Q: How does a binder grip a surface where small hydrophobic patches lie among charged and polar groups that are costly to take out of water? That is the problem posed by this DUF3143 domain-containing protein from Synechococcales.

The target is: MTFSGSLEELSALVQQLGLPCHWEHKGAFELCVFDDGVSNLKLNWWPETGALRLVGDPEQRVDVERRLAELLAG

The starting nanobody is: QVQLVESGGGSVQAGGSLRLSCAASGNISRFVAMGWFRQGPGKEREGVASIIVSDGRAYYTDSVKGRFTISQDNAKNTIYLQMNSLKPEDTAMYFCAGIIQIGGSVVYPKYERYWGRGTQVTVSS

Structure prediction before any mutation:
């Protein structure tokens, strides 16, 4: 999964997922931590390549990955 | 003022069921997410279940999947935790929590988490 654009544009898309989240700068990538306290989901974005990777429990991330892919396609 | 009041705790034997309720002091739609956390004896507080208020999506910690169900009733401004097939390791103080966006920007939203006072669940073998 990839995204080409700004962090502001990506964050606006991610907010449409409905989960509360905050971004942390990690040098080579940006990290979105979903702050619901249960899902333990995180989204990594590498601006240089555009790579996006959702990390977390496979069962829980499937729905979020599907929704994010739909938002990126729109 | 945001207030969350839990009820429905108690003592049950293993294999039993309980239903927890958490009533919010205002319109539940102001919350981005709500959920249940628990703290057992000598343990850190852990998330149990969460619900996205806008569309009802639910998330569960692994140890409760298939046994617990979180739900919401917007007309009553209440969330519930249906706890089935209870085990002694589910013994804990259960806390309701809610998350409200209080400001910030698109990249740096500010959230505030509000807690109830907790309700005790005790599961005997």
């Amino acid at each position: 999964m990839t995204f080409s654009g700004s962090l502001e544009e990506l964050s606006a898309l991610v907010q449409q997922l409905g989960l509360p989240c905050h971004w942390e700068h990690k040098g080579a990538f940006e990290l979105c931590v979903f702050d619901d306290g249960v899902s333990n989901l995180k989204l990594n974005w590498w601006p240089e390549t555009g790579a996006l990777r959702l990390v977390g429990d496979p069962e829980q991330r499937v729905d979020v990955e599907r929704r994010l892919a739909e938002l990126l396609a729109g | 003022q945001v207030q969350l009041v839990e009820s429905g705790g108690g003592s049950v034997q293993a294999g039993g069921s309980l239903r927890l309720s958490c009533a919010a002091s205002g319109n539940i739609s102001r919350f981005v997410a709500m959920g249940w956390f628990r703290q057992g004896p000598g343990k850190e507080r852990e998330g149990v279940a969460s619900i996205i208020v806008s569309d009802g999506r639910a998330y569960y910690t692994d140890s409760v999947k298939g046994r617990f169900t979180i739900s919401q009733d917007n007309a009553k401004n209440t969330i519930y935790l249906q706890m089935n097939s209870l085990k002694p390791e589910d013994t804990a103080m259960y806390f309701c929590a809610g998350i409200i966006q209080i400001g910030g920007s698109v990249v740096y939203p500010k959230y505030e988490r509000y807690w109830g006072r907790g309700t005790q669940v005790t599961v005997s073998s």

A: It has to cover the patches while giving the polar groups new partners. All structures and outcomes here are computed predictions, untested by experiment. Numbering runs sequentially along each chain, without an antibody scheme. Substitutions are always in the binder, and the residues they touch are the target's.

Q: What happens with valine 32 to phenylalanine and tyrosine 111 to arginine?

A: Val32 in CDR1 and Tyr111 in CDR3 both rest on target Pro20, and Tyr111 hydrogen-bonds to the Cys21 backbone. Predicted affinity decreases sharply. No reliable pose emerges, though crowding around the proline is a possible cause.

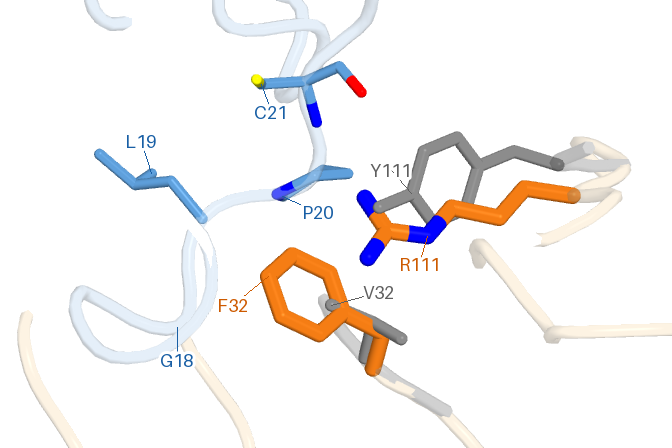
Valine 32 to phenylalanine and tyrosine 111 to arginine, overlaid on the earlier pose near Pro20 and Cys21, with old side chains gray, new ones orange and target residues blue. Only one of the repeated predictions is pictured each time, with dashes for its possible hydrogen bonds; the text counts only contacts that most of the models share.

Q: And serine 50 to isoleucine with tyrosine 111 to valine?

A: Ser50 in CDR2 hydrogen-bonds to target Asp36 and touches Val38, while Tyr111 meets Pro20 and Cys21. Predicted binding is much weaker, with no dependable placement. Both substitutions remove a hydroxyl, which may leave polar partners unsatisfied.

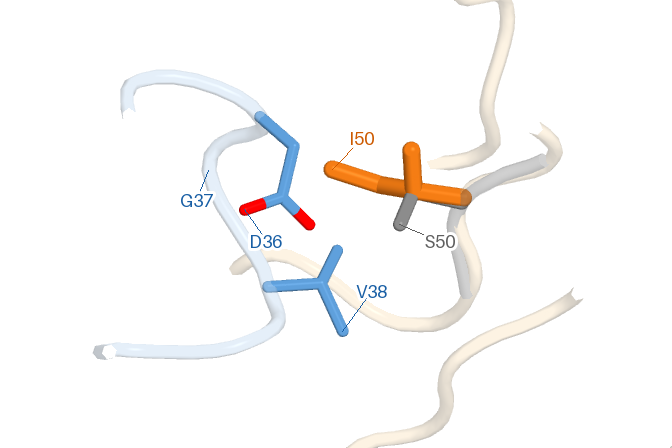
Serine 50 to isoleucine, overlaid on the earlier pose near target Asp36 and Val38.

Q: What about valine 32 to phenylalanine with arginine 57 to aspartate?

A: Val32 touches target Pro20. Arg57 in CDR2 bonds to the Leu17 backbone, forms a salt bridge with Asp63 and lies against the like-charged Arg67. Predicted affinity decreases greatly, and the pose is uncertain. Aspartate might repel Asp63, but either substitution could be responsible.

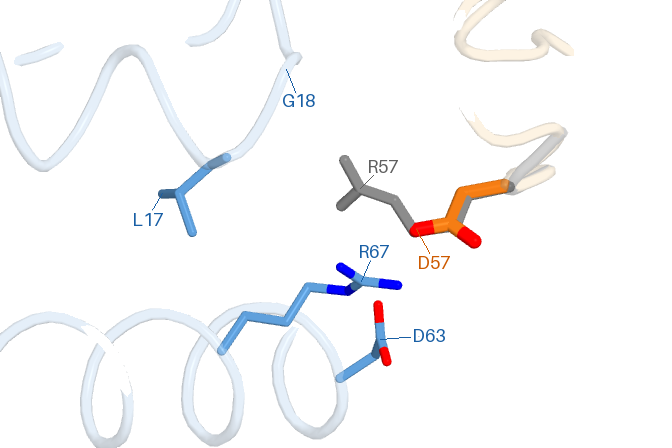
Arginine 57 to aspartate, overlaid on the earlier pose near target Asp63 and Arg67.

Q: Arginine 57 to lysine, together with tyrosine 111 to arginine?

A: The old residues bond to the target backbone at Leu17 and Cys21, respectively. This mutant's predicted binding is far weaker. There is no trustworthy pose to explain why.

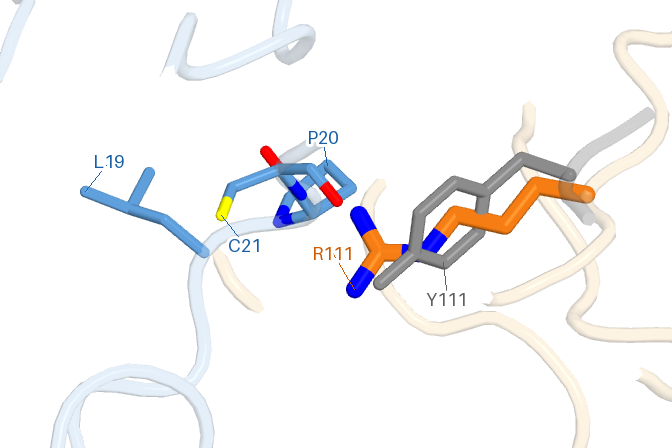
Tyrosine 111 to arginine, overlaid on the earlier pose near target Pro20 and Cys21.

Q: How about valine 107 to alanine and tyrosine 108 to phenylalanine?

A: In CDR3, Val107 lies against target Leu7, Glu8 and Trp23, while Tyr108 only grazes Trp23. Predicted affinity increases greatly, making this the running best.

Phe108 now covers Leu7, Glu8, Ser11 and Trp23. Ala107 sits against Glu8 and Ala12, its backbone bonding to Ser11 and Gln15. Binder Pro109 gains packing on Gln15, Tyr111 trades its Cys21 bond for one to Gln15, and Val106 loses its packing on Ser11 and Ala12. The loop seems to shift so that a nonpolar ring takes over the hydrophobic patch, though neither substitution can be credited alone.

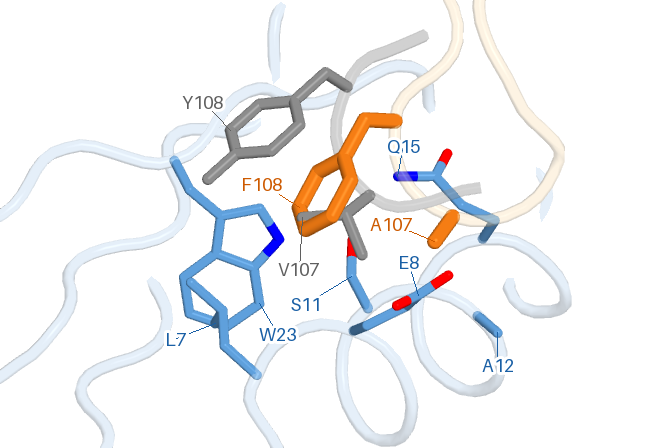
Valine 107 to alanine and tyrosine 108 to phenylalanine near target Leu7, Ser11 and Trp23, with the old binder overlaid on the new pose.

Q: From there, what do serine 50 to arginine and arginine 113 to lysine do?

A: Ser50 bonds to target Asp36, and Arg113 in CDR3 to the Asp35 backbone. Predicted binding becomes much weaker. Arg50 gains a salt bridge with Asp36 but leaves Val38, Lys113 finds no lasting partner, and binder Ala107 loses its Gln15 bond. The new charge pair apparently cannot repay those losses.

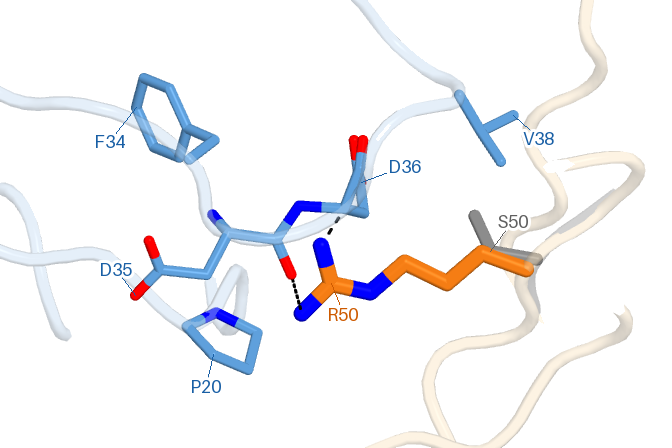
Serine 50 to arginine beside target Asp35, Asp36 and Val38.

Q: And serine 50 to arginine with arginine 57 to tyrosine?

A: Ser50 meets target Asp36 and Val38; Arg57 meets Leu17 and Arg67. There is a large decrease in predicted affinity. Arg50 reaches Asp36 and Leu19, but Tyr57 only brushes Asp63 and Arg67, and binder Ala33 comes off Pro20. Arginine may be too bulky at position 50.

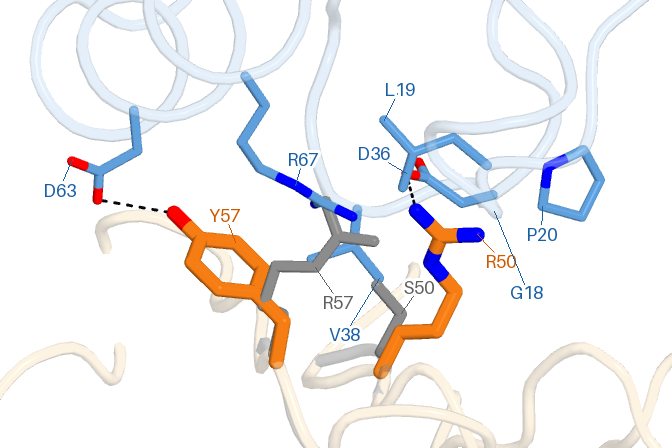
Serine 50 to arginine and arginine 57 to tyrosine near target Asp36, Asp63 and Arg67.

Q: What of tyrosine 59 to asparagine with arginine 113 to lysine?

A: Tyr59 in CDR2 nestles against target Leu19, Ser39 and Gln60, and Arg113 bonds to Asp35. Predicted binding is far weaker. Asn59 hardly reaches the target, Lys113 holds nothing steadily, and binder Ser50 and Ala107 each lose a hydrogen bond. Asparagine probably leaves empty space where the ring sits.

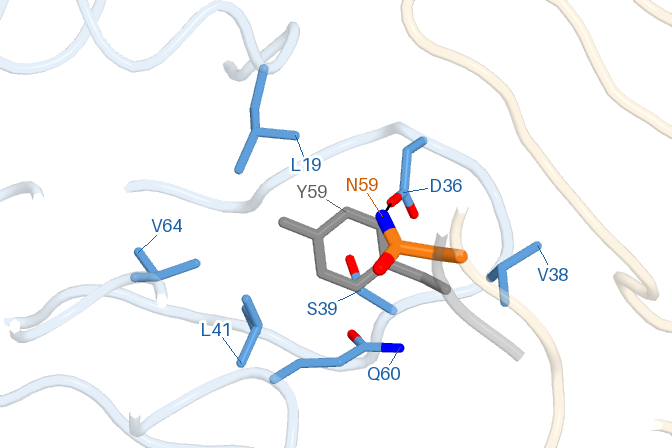
Tyrosine 59 to asparagine near target Leu19, Ser39 and Gln60.

Q: Serine 50 to phenylalanine plus phenylalanine 108 to serine?

A: Ser50 sits at target Asp36 and Val38, and Phe108 on the patch around Leu7 and Trp23. Predicted affinity decreases steeply, without a settled pose. The exchange plausibly overfills one site and uncovers the other.

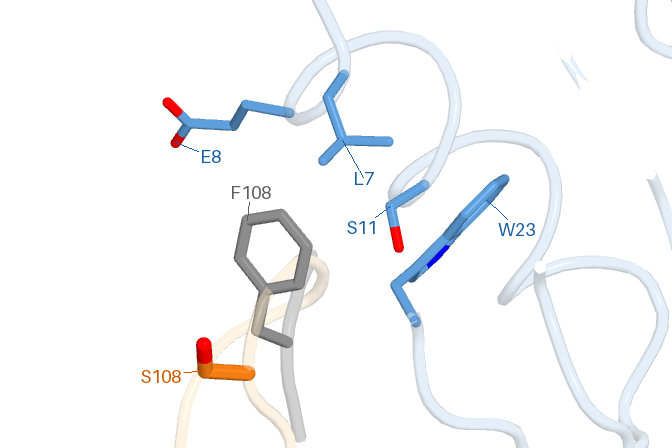
Phenylalanine 108 to serine, overlaid on the earlier pose near target Leu7 and Trp23.

Q: How does phenylalanine 108 to arginine fare with arginine 113 to glutamine?

A: Phe108 covers that same patch, and Arg113 holds the target's Asp35 backbone. Much weaker binding is predicted, and the arrangement is unreliable. A charge may suit the patch poorly, while glutamine may fall short of Asp35.

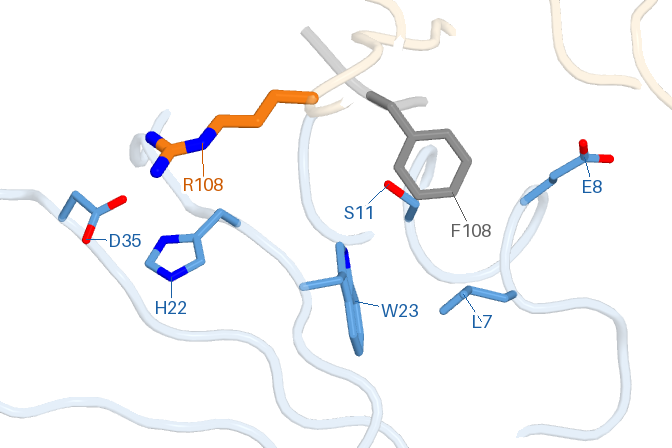
Phenylalanine 108 to arginine near target Leu7, Glu8 and Trp23.

Q: And phenylalanine 108 to serine with proline 109 to threonine?

A: Phe108 lies on the target's Trp23 patch and its neighbour Pro109 on Gln15. Predicted affinity decreases greatly. The new contacts are uncertain, but losing both ring packing and proline's rigidity could loosen CDR3.

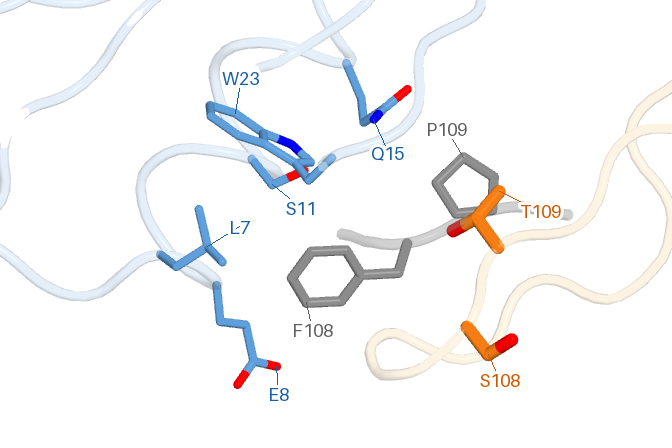
Phenylalanine 108 to serine and proline 109 to threonine, overlaid on the earlier pose near target Gln15 and Trp23.

Q: What about phenylalanine 108 to leucine with arginine 113 to lysine?

A: The old contacts are again the target's Trp23 patch and Asp35 backbone. Predicted binding is far weaker, with no convincing pose. Leucine may be a poor stand-in for a flat ring, although Lys113 could also account for the loss.

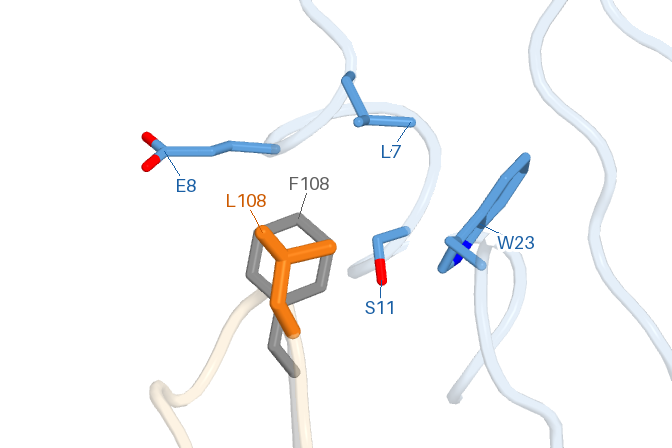
Phenylalanine 108 to leucine near target Leu7, Ser11 and Trp23.

Q: Serine 50 to asparagine and arginine 57 to glutamine?

A: Ser50 bonds to target Asp36, and Arg57 to the Leu17 backbone. The mutant shows a large decrease in predicted affinity. Asn50 keeps only Val38, Gln57 skims Asp63 and Arg67, and binder Ala107 loses its Gln15 bond. Polarity alone seems insufficient without suitable geometry.

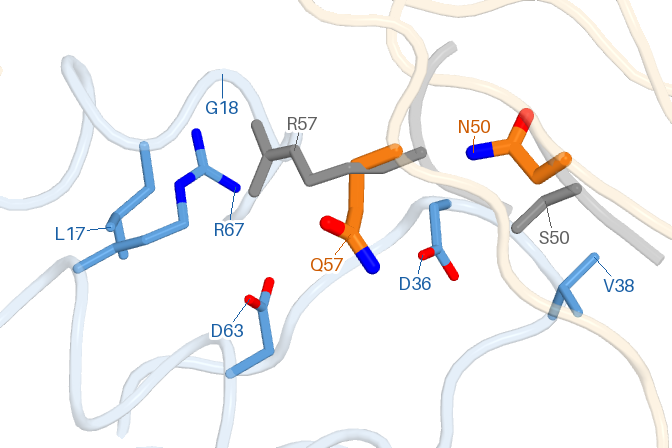
Serine 50 to asparagine and arginine 57 to glutamine near target Leu17, Asp36 and Arg67.

Q: What comes of isoleucine 52 to valine with arginine 57 to histidine?

A: Ile52 in CDR2 rests on target Gly18 and Leu19; Arg57 bonds to Leu17 and presses against Arg67. Predicted affinity increases, and both substitutions join the running best.

Val52 keeps the same contacts. His57 gives up the Leu17 bond but stays against Arg67, while binder Tyr59 gains packing on Val64 and a hydrogen bond to Arg67. Mostly neutral histidine may relieve repulsion while preserving the packing that tyrosine and glutamine lose, though Val52 could contribute too.

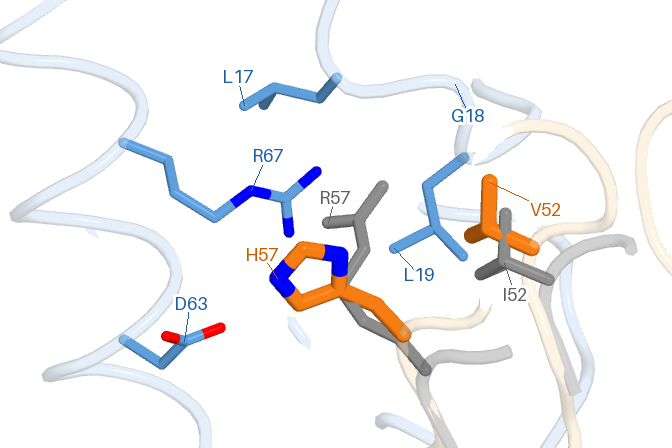
Isoleucine 52 to valine and arginine 57 to histidine near target Gly18, Leu19 and Arg67.

Q: And tyrosine 59 to leucine with tyrosine 111 to arginine?

A: Tyr59 contacts target Leu19, Ser39, Gln60, Val64 and Arg67; Tyr111 contacts Gln15 and Pro20. Predicted binding is much weaker. Arg111 keeps both partners and adds a bond to the Cys21 backbone, but Leu59 retains only Leu19, and binder Ser50 loses Asp36 and Val38. That suggests trouble at position 59, without clearing Arg111.

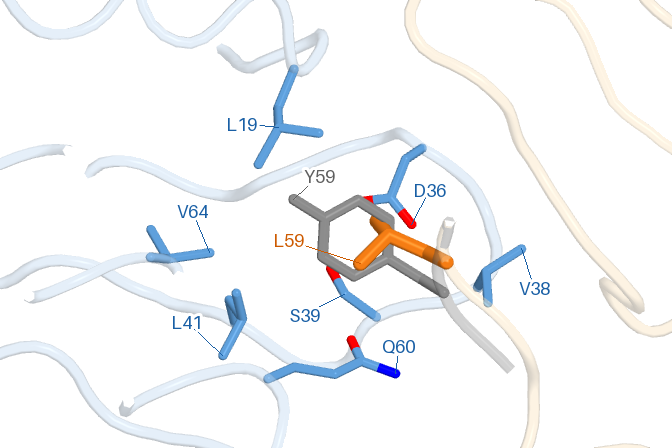
Tyrosine 59 to leucine near target Leu19, Gln60 and Val64.

Q: What about tyrosine 59 to alanine and tyrosine 111 to alanine?

A: These rings lie on target Leu19 and Pro20 and bond to Arg67 and Gln15, respectively. Predicted affinity decreases sharply, and the binder cannot be placed reliably. Methyl groups presumably replace neither the packing nor the hydrogen bonds.

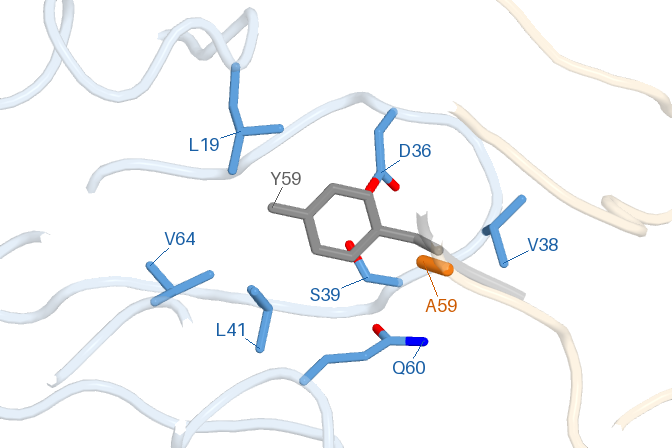
Tyrosine 59 to alanine near target Leu19, Ser39 and Val64.

Q: How about valine 106 to proline with phenylalanine 108 to tyrosine?

A: Val106 in CDR3 lightly touches target Ala12 and Gln15, while Phe108 covers Leu7, Glu8, Ser11 and Trp23. Predicted binding is weaker. Pro106 grazes Gln15, and binder His57 gains a bond to Asp63. Tyr108 keeps Ser11 and Trp23 and bonds to the Glu8 backbone, but loses packing on Leu7 and Glu8. The hydroxyl may displace the ring, or proline may strain the loop.

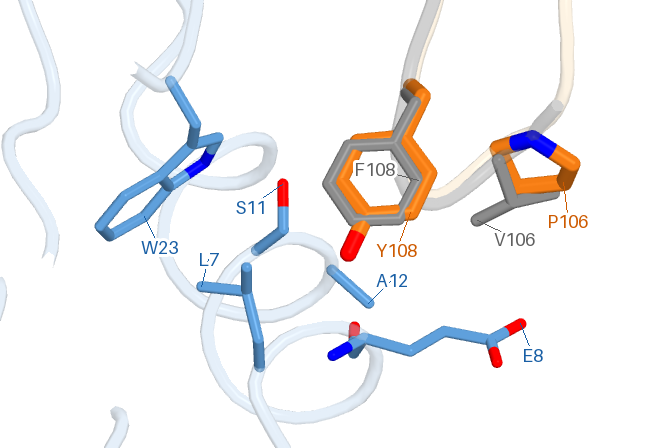
Valine 106 to proline and phenylalanine 108 to tyrosine near target Leu7, Glu8 and Trp23.

Q: Which design comes out best overall?

A: It combines isoleucine 52 to valine, arginine 57 to histidine, valine 107 to alanine and tyrosine 108 to phenylalanine. Its predicted binding is far stronger than the starting nanobody's, and its interface is modelled with confidence.

Its sequence is: QVQLVESGGGSVQAGGSLRLSCAASGNISRFVAMGWFRQGPGKEREGVASIVVSDGHAYYTDSVKGRFTISQDNAKNTIYLQMNSLKPEDTAMYFCAGIIQIGGSVAFPKYERYWGRGTQVTVSS

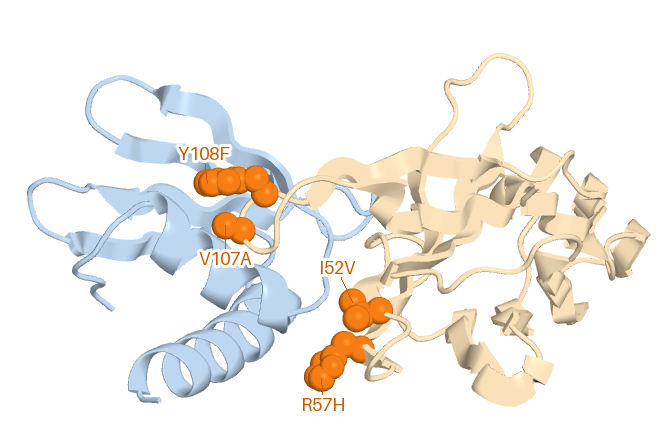
The final complex, with the target pale blue, the binder pale orange and the substituted side chains as orange spheres.

Q: So what does this target want from a binder?

A: In CDR3, the predictions favor phenylalanine at 108 over target Leu7 and Trp23, beside a small residue at 107 whose backbone bonds to Ser11. They favor keeping Pro109 against Gln15, Tyr111 on Gln15 and Pro20, and Arg113 reaching the Asp35 backbone.

In CDR2, they favor a small hydrogen-bonding serine at 50 for target Asp36, a compact hydrophobic residue at 52 for Gly18 and Leu19, histidine at 57 against Arg67, and tyrosine at 59 spanning Leu19 and Val64.

They disfavor larger residues at binder position 50, loss of the rings at 59, 108 or 111, and shorter side chains at 113. Because the substitutions come in pairs, each preference is an inference. Across these mutants, an added salt bridge or hydrogen bond is no guarantee of stronger predicted binding when existing packing is lost.